# Shaping a minibinder against a Desulfurellales resolvase domain protein

The target is a resolvase domain protein from Desulfurellales, possibly a single domain of a longer chain.

Target sequence: MGKIYGYIQYDSEADRIVQKAAIDKFVKSKYGIASDGIEYLEENVKPYISWKNRQLGKELLPKLEEGDVLVVSESKRLGSSSPEIDVFLMYATDKGAEVYEAKLDTKISGY

Starting minibinder, 73 residues: LAAKRRRRRIYRMFLGGYAYHRRRIRRYRREHPGARNDPRLKEILGDLIEAQRFMQRRTAELAAEIAEDERRQ

In silico complex, binder last:
């Protein structure tokens, strides 16, 4: 199994904490791995900023390799619109990574 | 072998995604005829077109890889 990444897009501390708790819970439940086994990328950016202009697109997406796992609390954190999120997920899928949304316990990659 | 089965599964997934996005682009243009004049709508349309082009390219590449695999068999 590759690396486990957690991604958080937030614009308040309360929002950040809720997301981190959801991701931590999901990863522990699914893989038995504690929070310190997750490589987090946290960005204090507005939700309308495209992932291409976030560290998500500039730093995290290029690092994804076959077998890696990316977890977000919910899919809307990955971009500013449904089509944009679909594009991100397709790039992640092409790299061989899996993407999950923790709140719904759902794999959202492999579209 | 498992690698060949995975490649064919991914191929079918990208092919379906291409068809889906082609339909989605047509629907989006019909619903937003002025998309080229609105920066937000133009950006969304561009994302849809990028996704379609990516799916088309990967589908063609995977098809060629599958054909090459079969020729070597």
């Amino acid at each position: 199994m590759g690396k486990i990444y957690g991604y958080i897009q937030y614009d308040s501390e309360a929002d950040r904490i809720v997301q981190k708790a959801a991701i931590d819970k999901f990863v522990k439940s699914k893989y038995g791995i504690a929070s310190d086994g997750i490589e987090y990328l946290e960005e204090n950016v507005k939700p309308y900023i495209s992932w291409k202009n976030r560290q998500l697109g500039k730093e995290l997406l290029p690092k994804l390799e076959e077998g890696d796992v990316l977890v977000v609390s919910e899919s809307k954190r990955l971009g500013s619109s449904s089509p944009e999120i679909d594009v991100f997920l397709m790039y992640a899928t092409d790299k061989g990574a899996e993407v999950y949304e923790a709140k719904l316990d759902t794999k959202i990659s492999g579209y | 072998l498992a690698a060949k089965r995975r490649r064919r599964r991914i191929y079918r997934m990208f092919l379906g995604g291409y068809a889906y996005h082609r339909r989605r682009i047509r629907r989006y243009r019909r619903e937003h005829p002025g998309a080229r004049n609105d920066p937000r709508l133009k950006e969304i349309l561009g994302d849809l077109i990028e996704a379609q082009r990516f799916m088309q390219r990967r589908t063609a590449e995977l098809a060629a890889e599958i054909a090459e695999d079969e020729r070597r068999q």

The target site is largely helical. It combines hydrophobic Pro83, Val87, Leu89, Met90 and Tyr91 with acidic Glu84, Asp86 and Asp94, basic Lys52, and a loop ending at Tyr111.

All structures and binding outcomes here are computed predictions, untested by experiment. Each design makes swaps in the parent sequence, meaning the best binder so far.

## Swaps to Ser13 and Lys58

The first design has serine in place of Met13 and lysine in place of Arg58. The starting binder has no reliable pose, so neither old residue has assignable contacts. The expectation is that the pair weakens binding, and it is dropped. The pose remains uncertain, leaving the decline unexplained.

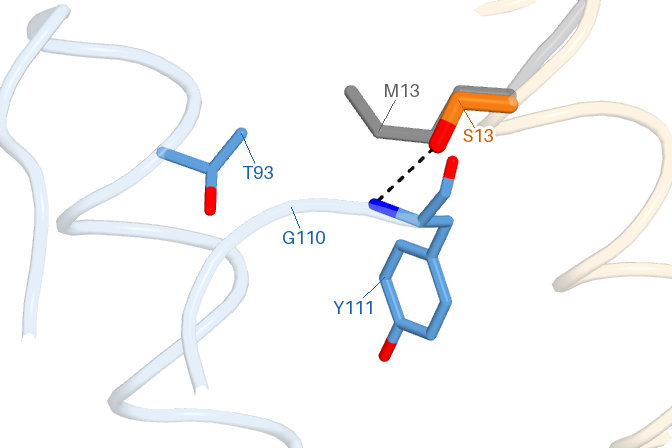
Serine in place of Met13 near target Thr93, Gly110 and Tyr111, with the old side chain gray, the new one orange and target residues blue. Dashes in these pictures mark polar contacts in a single prediction; the text counts only contacts that most of the models share.

## Swaps to Phe20 and Lys40

Phenylalanine in place of Tyr20 and lysine in place of Arg40 enter the same unplaced binder. The computed verdict is stabilizing for binding, and this becomes the parent sequence. A pose emerges, but neither new residue touches the target consistently, so their contacts do not explain the gain.

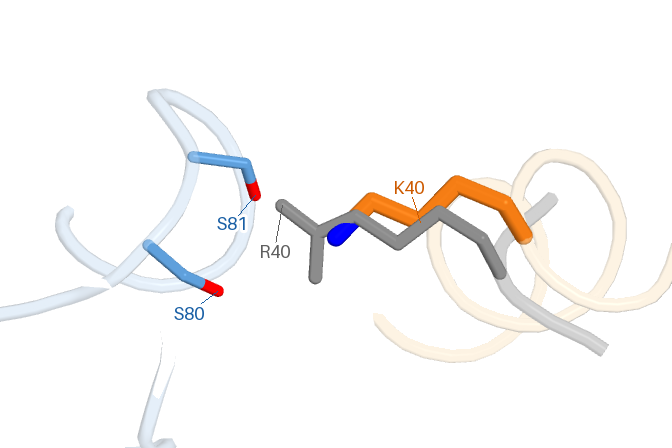
Lysine in place of Arg40, with target Ser80 and Ser81.

## Swap to Arg13

Arginine goes in place of Met13, which rests against target Thr93 and Gly110. The swap is predicted to render the binder far less potent at binding, and is discarded. The binder no longer settles reliably, perhaps because this pose depends on methionine's nonpolar packing.

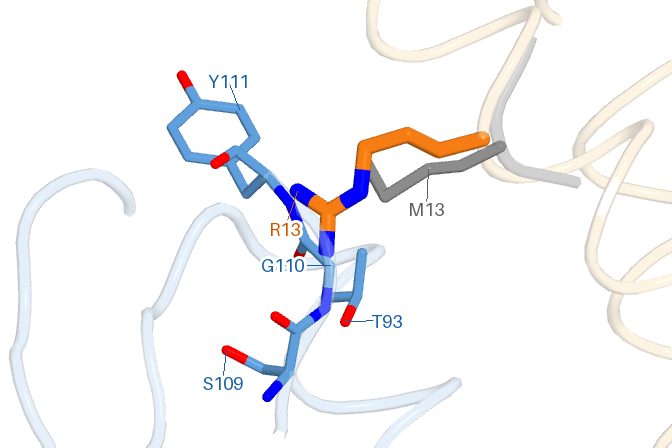
Arginine in place of Met13, overlaid on the parent's pose, with target Thr93, Gly110 and Tyr111.

## Swap to Arg17

Arginine in place of Gly17 adds a long, charged side chain where there is no lasting target contact. It weakens predicted binding, so the parent sequence stands. The pose becomes uncertain; possibly the parent's arrangement accommodates the bulk poorly.

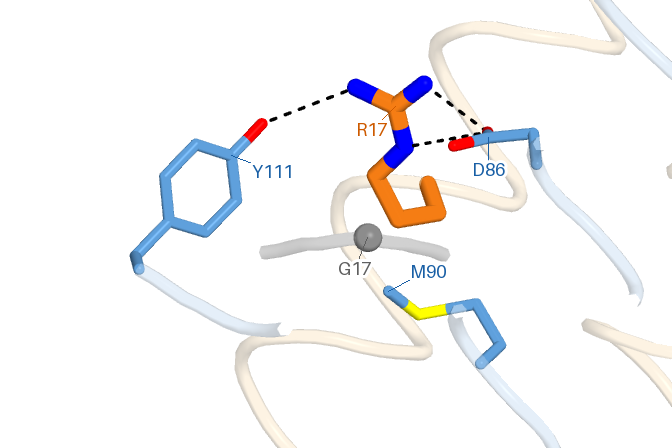
Arginine in place of Gly17, with target Asp86, Met90 and Tyr111.

## Swaps to Arg13 and Arg17

This design puts arginine in place of both Met13, which touches target Thr93 and Gly110, and Gly17, which has no steady partner. The forecast is that the pair greatly weakens binding, and it is set aside. No dependable pose appears, so neither arginine seems to rescue the other.

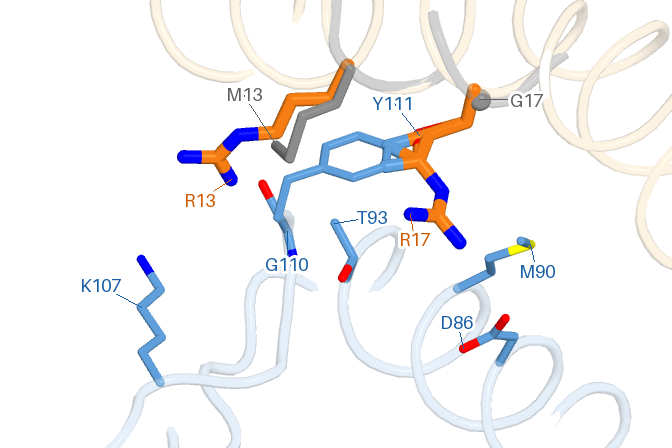
Arginines in place of Met13 and Gly17, with target Asp86, Met90, Thr93 and Gly110.

## Swaps to Ser10, Arg13, Arg17 and Ile22

Arginines in place of Met13 and Gly17 return, with serine in place of Ile10 and isoleucine in place of Arg22. Ile10 grazes target Thr93 and Asp94, while Arg22 has no regular contact. The modelled verdict is stabilizing for binding, and all four are carried forward.

The pose shifts. Binder Arg17 forms a salt bridge with target Asp86, Ser10 hydrogen-bonds to the target backbone at Tyr111, Arg13 skims target Gly110, and Ile22 stays unengaged. Binder Arg7 takes over target Glu66 from Arg6 and, like Tyr11, hydrogen-bonds to target Asp94. The new placement probably makes the arginines acceptable, though no single swap can be credited.

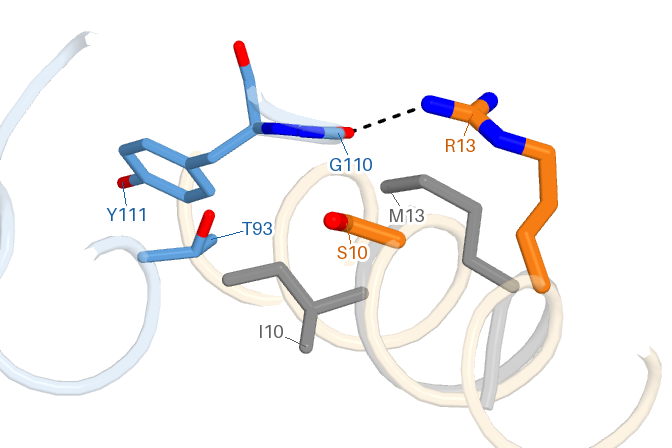
Serine in place of Ile10 and arginine in place of Met13, with the old binder overlaid on the new pose beside target Thr93, Gly110 and Tyr111.

## Swap to Arg11

Arginine goes in place of Tyr11, a hydrogen-bond partner of target Asp94. The swap leaves predicted potency about the same and is not kept. Arg11 makes a salt bridge to Asp94, but binder Arg7 loses its bond to that residue's backbone, so gain and loss may cancel.

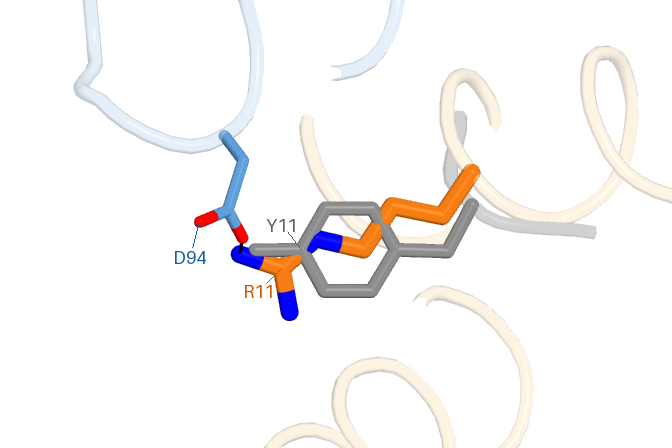
Arginine in place of Tyr11, with target Asp94.

## Swap to Leu18

Leucine goes in place of Tyr18, which lies against target Asp86, Val87 and Met90 and hydrogen-bonds to the Asp86 backbone. This greatly improves predicted binding and joins the parent sequence.

Leu18 only brushes target Val87, while binder His21 gains packing against target Asp86. The smaller side chain plausibly lets its neighbors seat better: a residue rich in contacts can still be in the way.

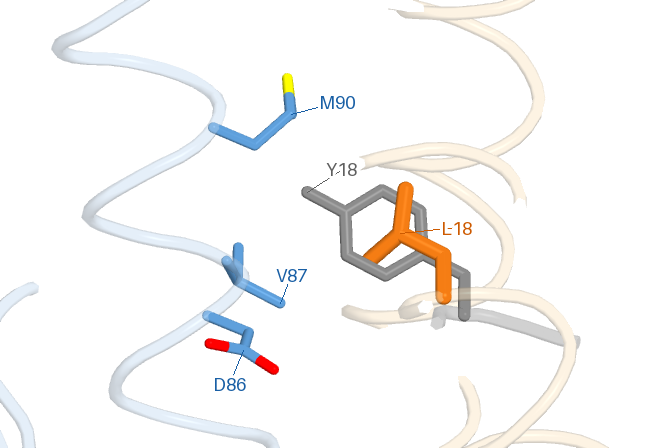
Leucine in place of Tyr18, with target Asp86, Val87 and Met90.

## Swaps to Asn47, Phe48 and Arg50

The binder's second helix takes asparagine in place of Asp47, phenylalanine in place of Leu48 and arginine in place of Glu50. Asp47 pairs with target Lys52, Leu48 covers target Pro83 and Val87, and Glu50 grazes target Tyr91. The predicted verdict is strongly destabilizing for binding, and none is retained.

Asn47 reduces the salt bridge to a hydrogen bond, and Arg50 brings positive charge near Lys52. Phe48 keeps leucine's partners, but binder His21 loses packing. Poorer charge matching and extra bulk may both contribute.

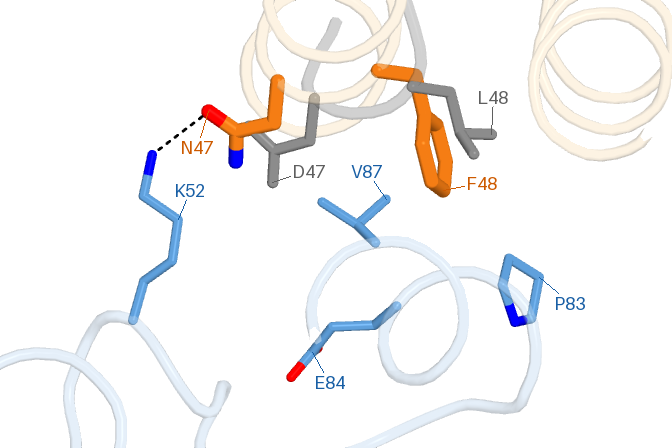
Phenylalanine in place of Leu48 and asparagine in place of Asp47, with target Lys52, Pro83 and Val87.

## Swaps to Lys24, Leu50 and Pro55

Here lysine stands in place of Arg24, leucine in place of Glu50 and proline in place of Met55. Arg24 and Glu50 lightly touch target Pro83 and Tyr91 respectively, and Met55 leans on target Met90. The set is expected to render the binder far less potent, and is rejected.

Lys24 loses touch, while Leu50 and Pro55 keep the old partners. Binder Glu43 gains a salt bridge to target Lys52, but Arg7, Tyr11 and Arg13 each lose a contact. Proline, lacking a backbone hydrogen-bond donor, may distort the second helix.

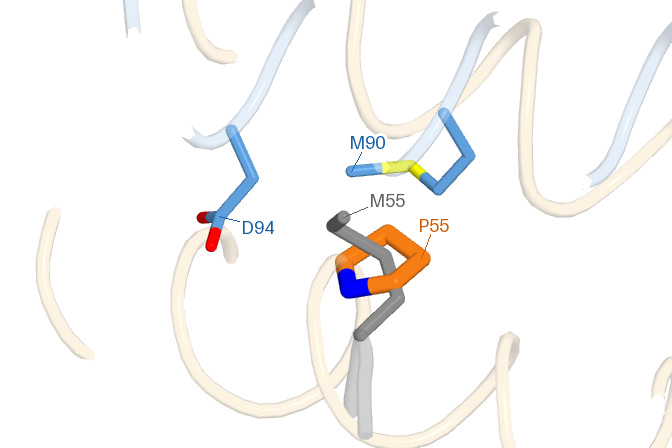
Proline in place of Met55, with target Met90 and Asp94.

## Swaps to Gln7, Phe11 and Val48

This design has glutamine in place of Arg7, phenylalanine in place of Tyr11 and valine in place of Leu48. On the target, Arg7 engages Glu66 and Asp94, Tyr11 engages Asp94, and Leu48 meets Pro83 and Val87. The trio has essentially no effect on predicted binding, and the parent sequence stays.

Gln7 bonds to the target backbone at Thr93, and Phe11 lies against Thr93 and Asp94. Val48 scarcely reaches leucine's partners, but binder Ile25 now meets Pro83, perhaps compensating.

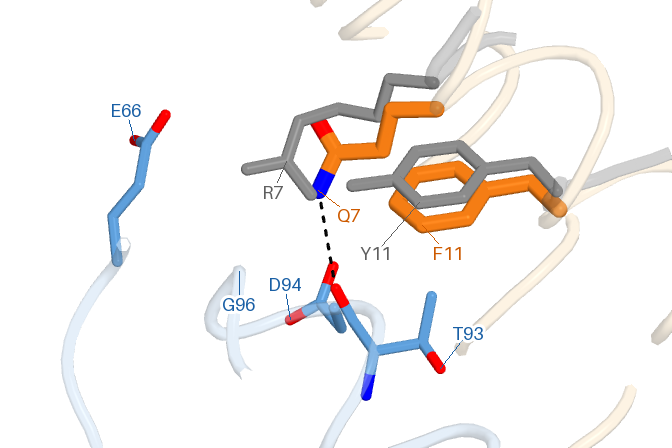
Glutamine in place of Arg7 and phenylalanine in place of Tyr11, with target Glu66, Thr93 and Asp94.

## Swaps to Asn11, Arg43 and Gly51

Asparagine goes in place of Tyr11, arginine in place of Glu43 and glycine in place of Ala51. Tyr11 bonds to target Asp94, Glu43 has no steady partner, and Ala51 sits against target Val87. The prediction is that these swaps strengthen binding, and all enter the parent sequence.

Asn11 disengages and Gly51 skims target Met90 and Tyr91, but Arg43 forms a salt bridge with target Glu84. Binder Lys40 also bonds to target Ser80, and binder Glu50 pairs with target Lys52. Better charge matching is a likely contributor.

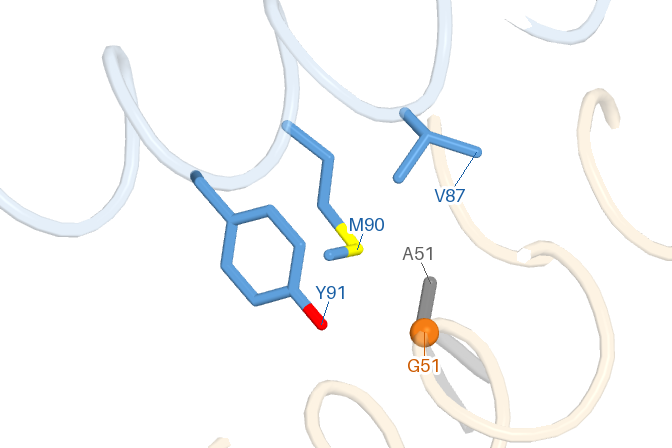
Glycine in place of Ala51, with target Val87, Met90 and Tyr91.

## Swaps to Leu6, Tyr14, Phe21 and Gln47

The swaps are leucine in place of Arg6, tyrosine in place of Phe14, phenylalanine in place of His21 and glutamine in place of Asp47. Arg6 is unengaged. On the target, Phe14 covers Leu89, Met90, Thr93 and Ser109, His21 touches Ser82 and Pro83 and bonds to Asp86, and Asp47 pairs with Lys52.

The computed verdict is strongly destabilizing for binding, and the set is dropped. Without a trustworthy pose the cause is unclear, but removing two polar partners and adding a hydroxyl at a largely nonpolar patch could each be costly.

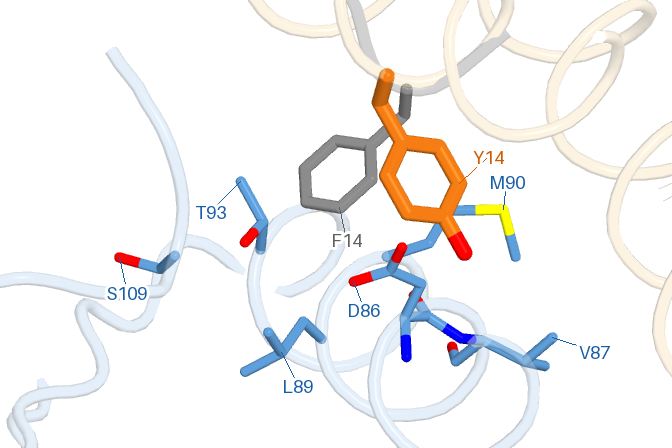
Tyrosine in place of Phe14, overlaid on the parent's pose, with target Leu89, Met90, Thr93 and Ser109.

## Swaps to Ile10, Ala18, Met21 and Glu26

This design carries isoleucine in place of Ser10, alanine in place of Leu18, methionine in place of His21 and glutamate in place of Arg26. On the target, Ser10 meets Tyr111, Leu18 brushes Val87 and Met90, and His21 bonds to Asp86; Arg26 has no stable contact. In the model, the swaps render the binder far less potent, and none is kept.

Ile10 moves onto target Gly110, Ala18 grazes Met90, and Glu26 stays unengaged. Met21 still packs against Pro83 and Asp86 but lacks the hydrogen bond, and binder Arg7 and Lys40 lose theirs too, which may explain the decline.

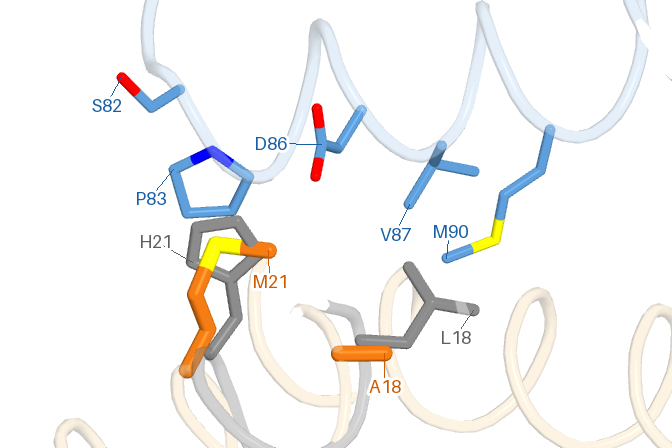
Methionine in place of His21 and alanine in place of Leu18, with target Pro83, Asp86, Val87 and Met90.

## Swap to Tyr54

Tyrosine goes in place of Phe54, which nestles against target Met90, Tyr91 and Asp94. This weakens predicted binding, so phenylalanine stays. Tyr54 gains a hydrogen bond to Asp94 but loses Met90, suggesting that hydrophobic packing is worth more here.

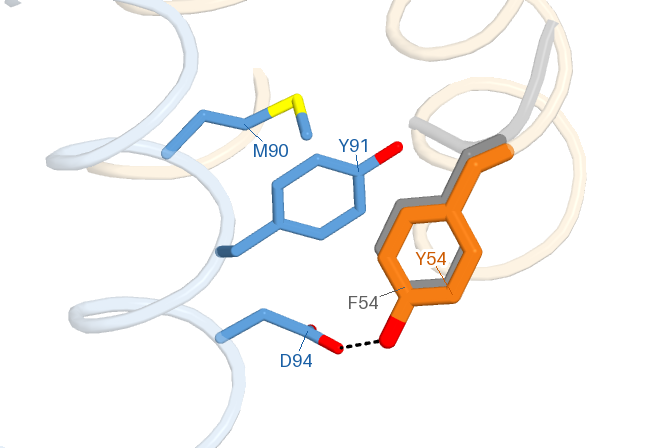
Tyrosine in place of Phe54, with target Met90, Tyr91 and Asp94.

## Swaps to Thr25 and Gly54

Threonine in place of Ile25 and glycine in place of Phe54 alter residues that cover target Pro83 and the Met90 patch, respectively. The expectation is that binding weakens greatly, and the parent sequence stands. Neither new residue holds a target contact, and packing gained elsewhere apparently cannot replace the two hydrophobic side chains.

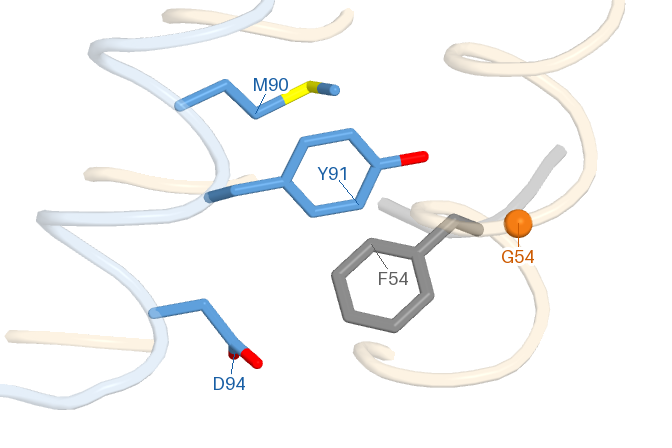
Glycine in place of Phe54, with target Met90, Tyr91 and Asp94.

## Swaps to Glu10, Tyr48 and Arg54

Glutamate goes in place of Ser10, tyrosine in place of Leu48 and arginine in place of Phe54. The old residues meet target Tyr111, the Pro83 and Val87 pair, and the Met90 patch, respectively. The predicted verdict is strongly destabilizing for binding, and the swaps are discarded. No reliable pose remains; crowding, or charge on a hydrophobic surface, may be responsible.

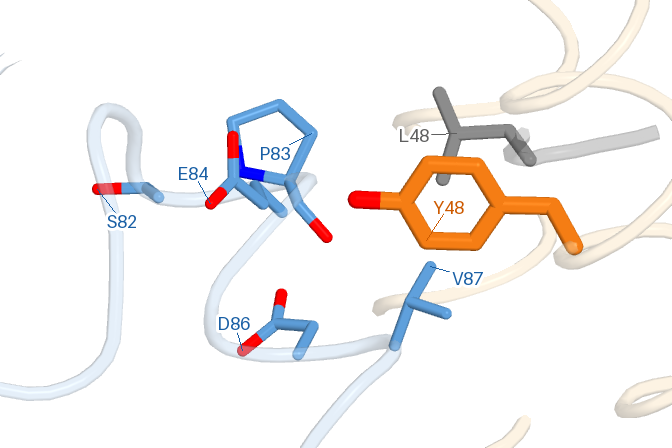
Tyrosine in place of Leu48, with target Pro83, Glu84 and Val87.

## The resulting binder and the target's preferences

The best design overall is the one that introduces Asn11, Arg43 and Gly51, inheriting Ser10, Arg13, Arg17, Leu18, Phe20, Ile22 and Lys40. Its interface is confidently modelled, and its predicted binding is far better than the starting binder's.

Final sequence: LAAKRRRRRSNRRFLGRLAFHIRRIRRYRREHPGARNDPKLKRILGDLIEGQRFMQRRTAELAAEIAEDERRQ

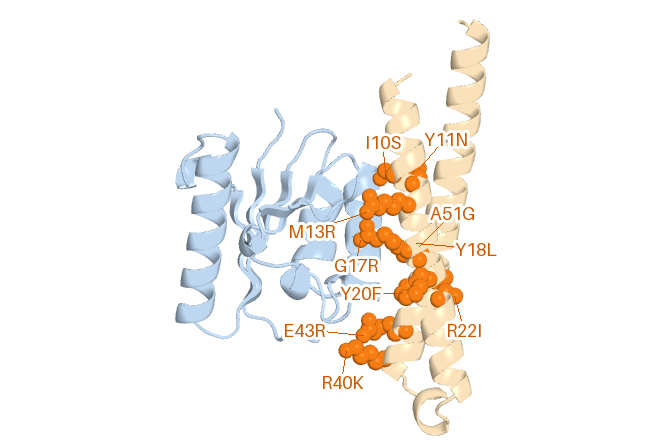
The final complex, with the target pale blue, the binder pale orange and side chains that differ from the start as orange spheres.

The predictions favor two helices sharing the target's hydrophobic surface. Binder Phe14, Phe54 and Met55 gather around target Met90, while binder Ile25, Ile44 and Leu48 cover target Pro83. Single swaps give the clearest guidance, preferring leucine to tyrosine at binder position 18 and phenylalanine to tyrosine at 54.

Around this core they favor complementary polar groups, although the evidence comes mostly from combined swaps. Binder Arg17 and His21 face target Asp86, Arg43 faces target Glu84, Arg7 and Arg58 face target Asp94, and Asp47 and Glu50 face target Lys52. Small Ser10 sits beside target Tyr111, and binder position 11 tolerates varied side chains.

The predictions argue against shrinking or charging binder position 54 and removing the hydrogen bond at 21, and against aromatic bulk at 48, positive charge at 50 and proline at 55, though each is tested only alongside other swaps. Context matters as well: arginines at 13 and 17 lower predicted binding until accompanying swaps bring a different pose.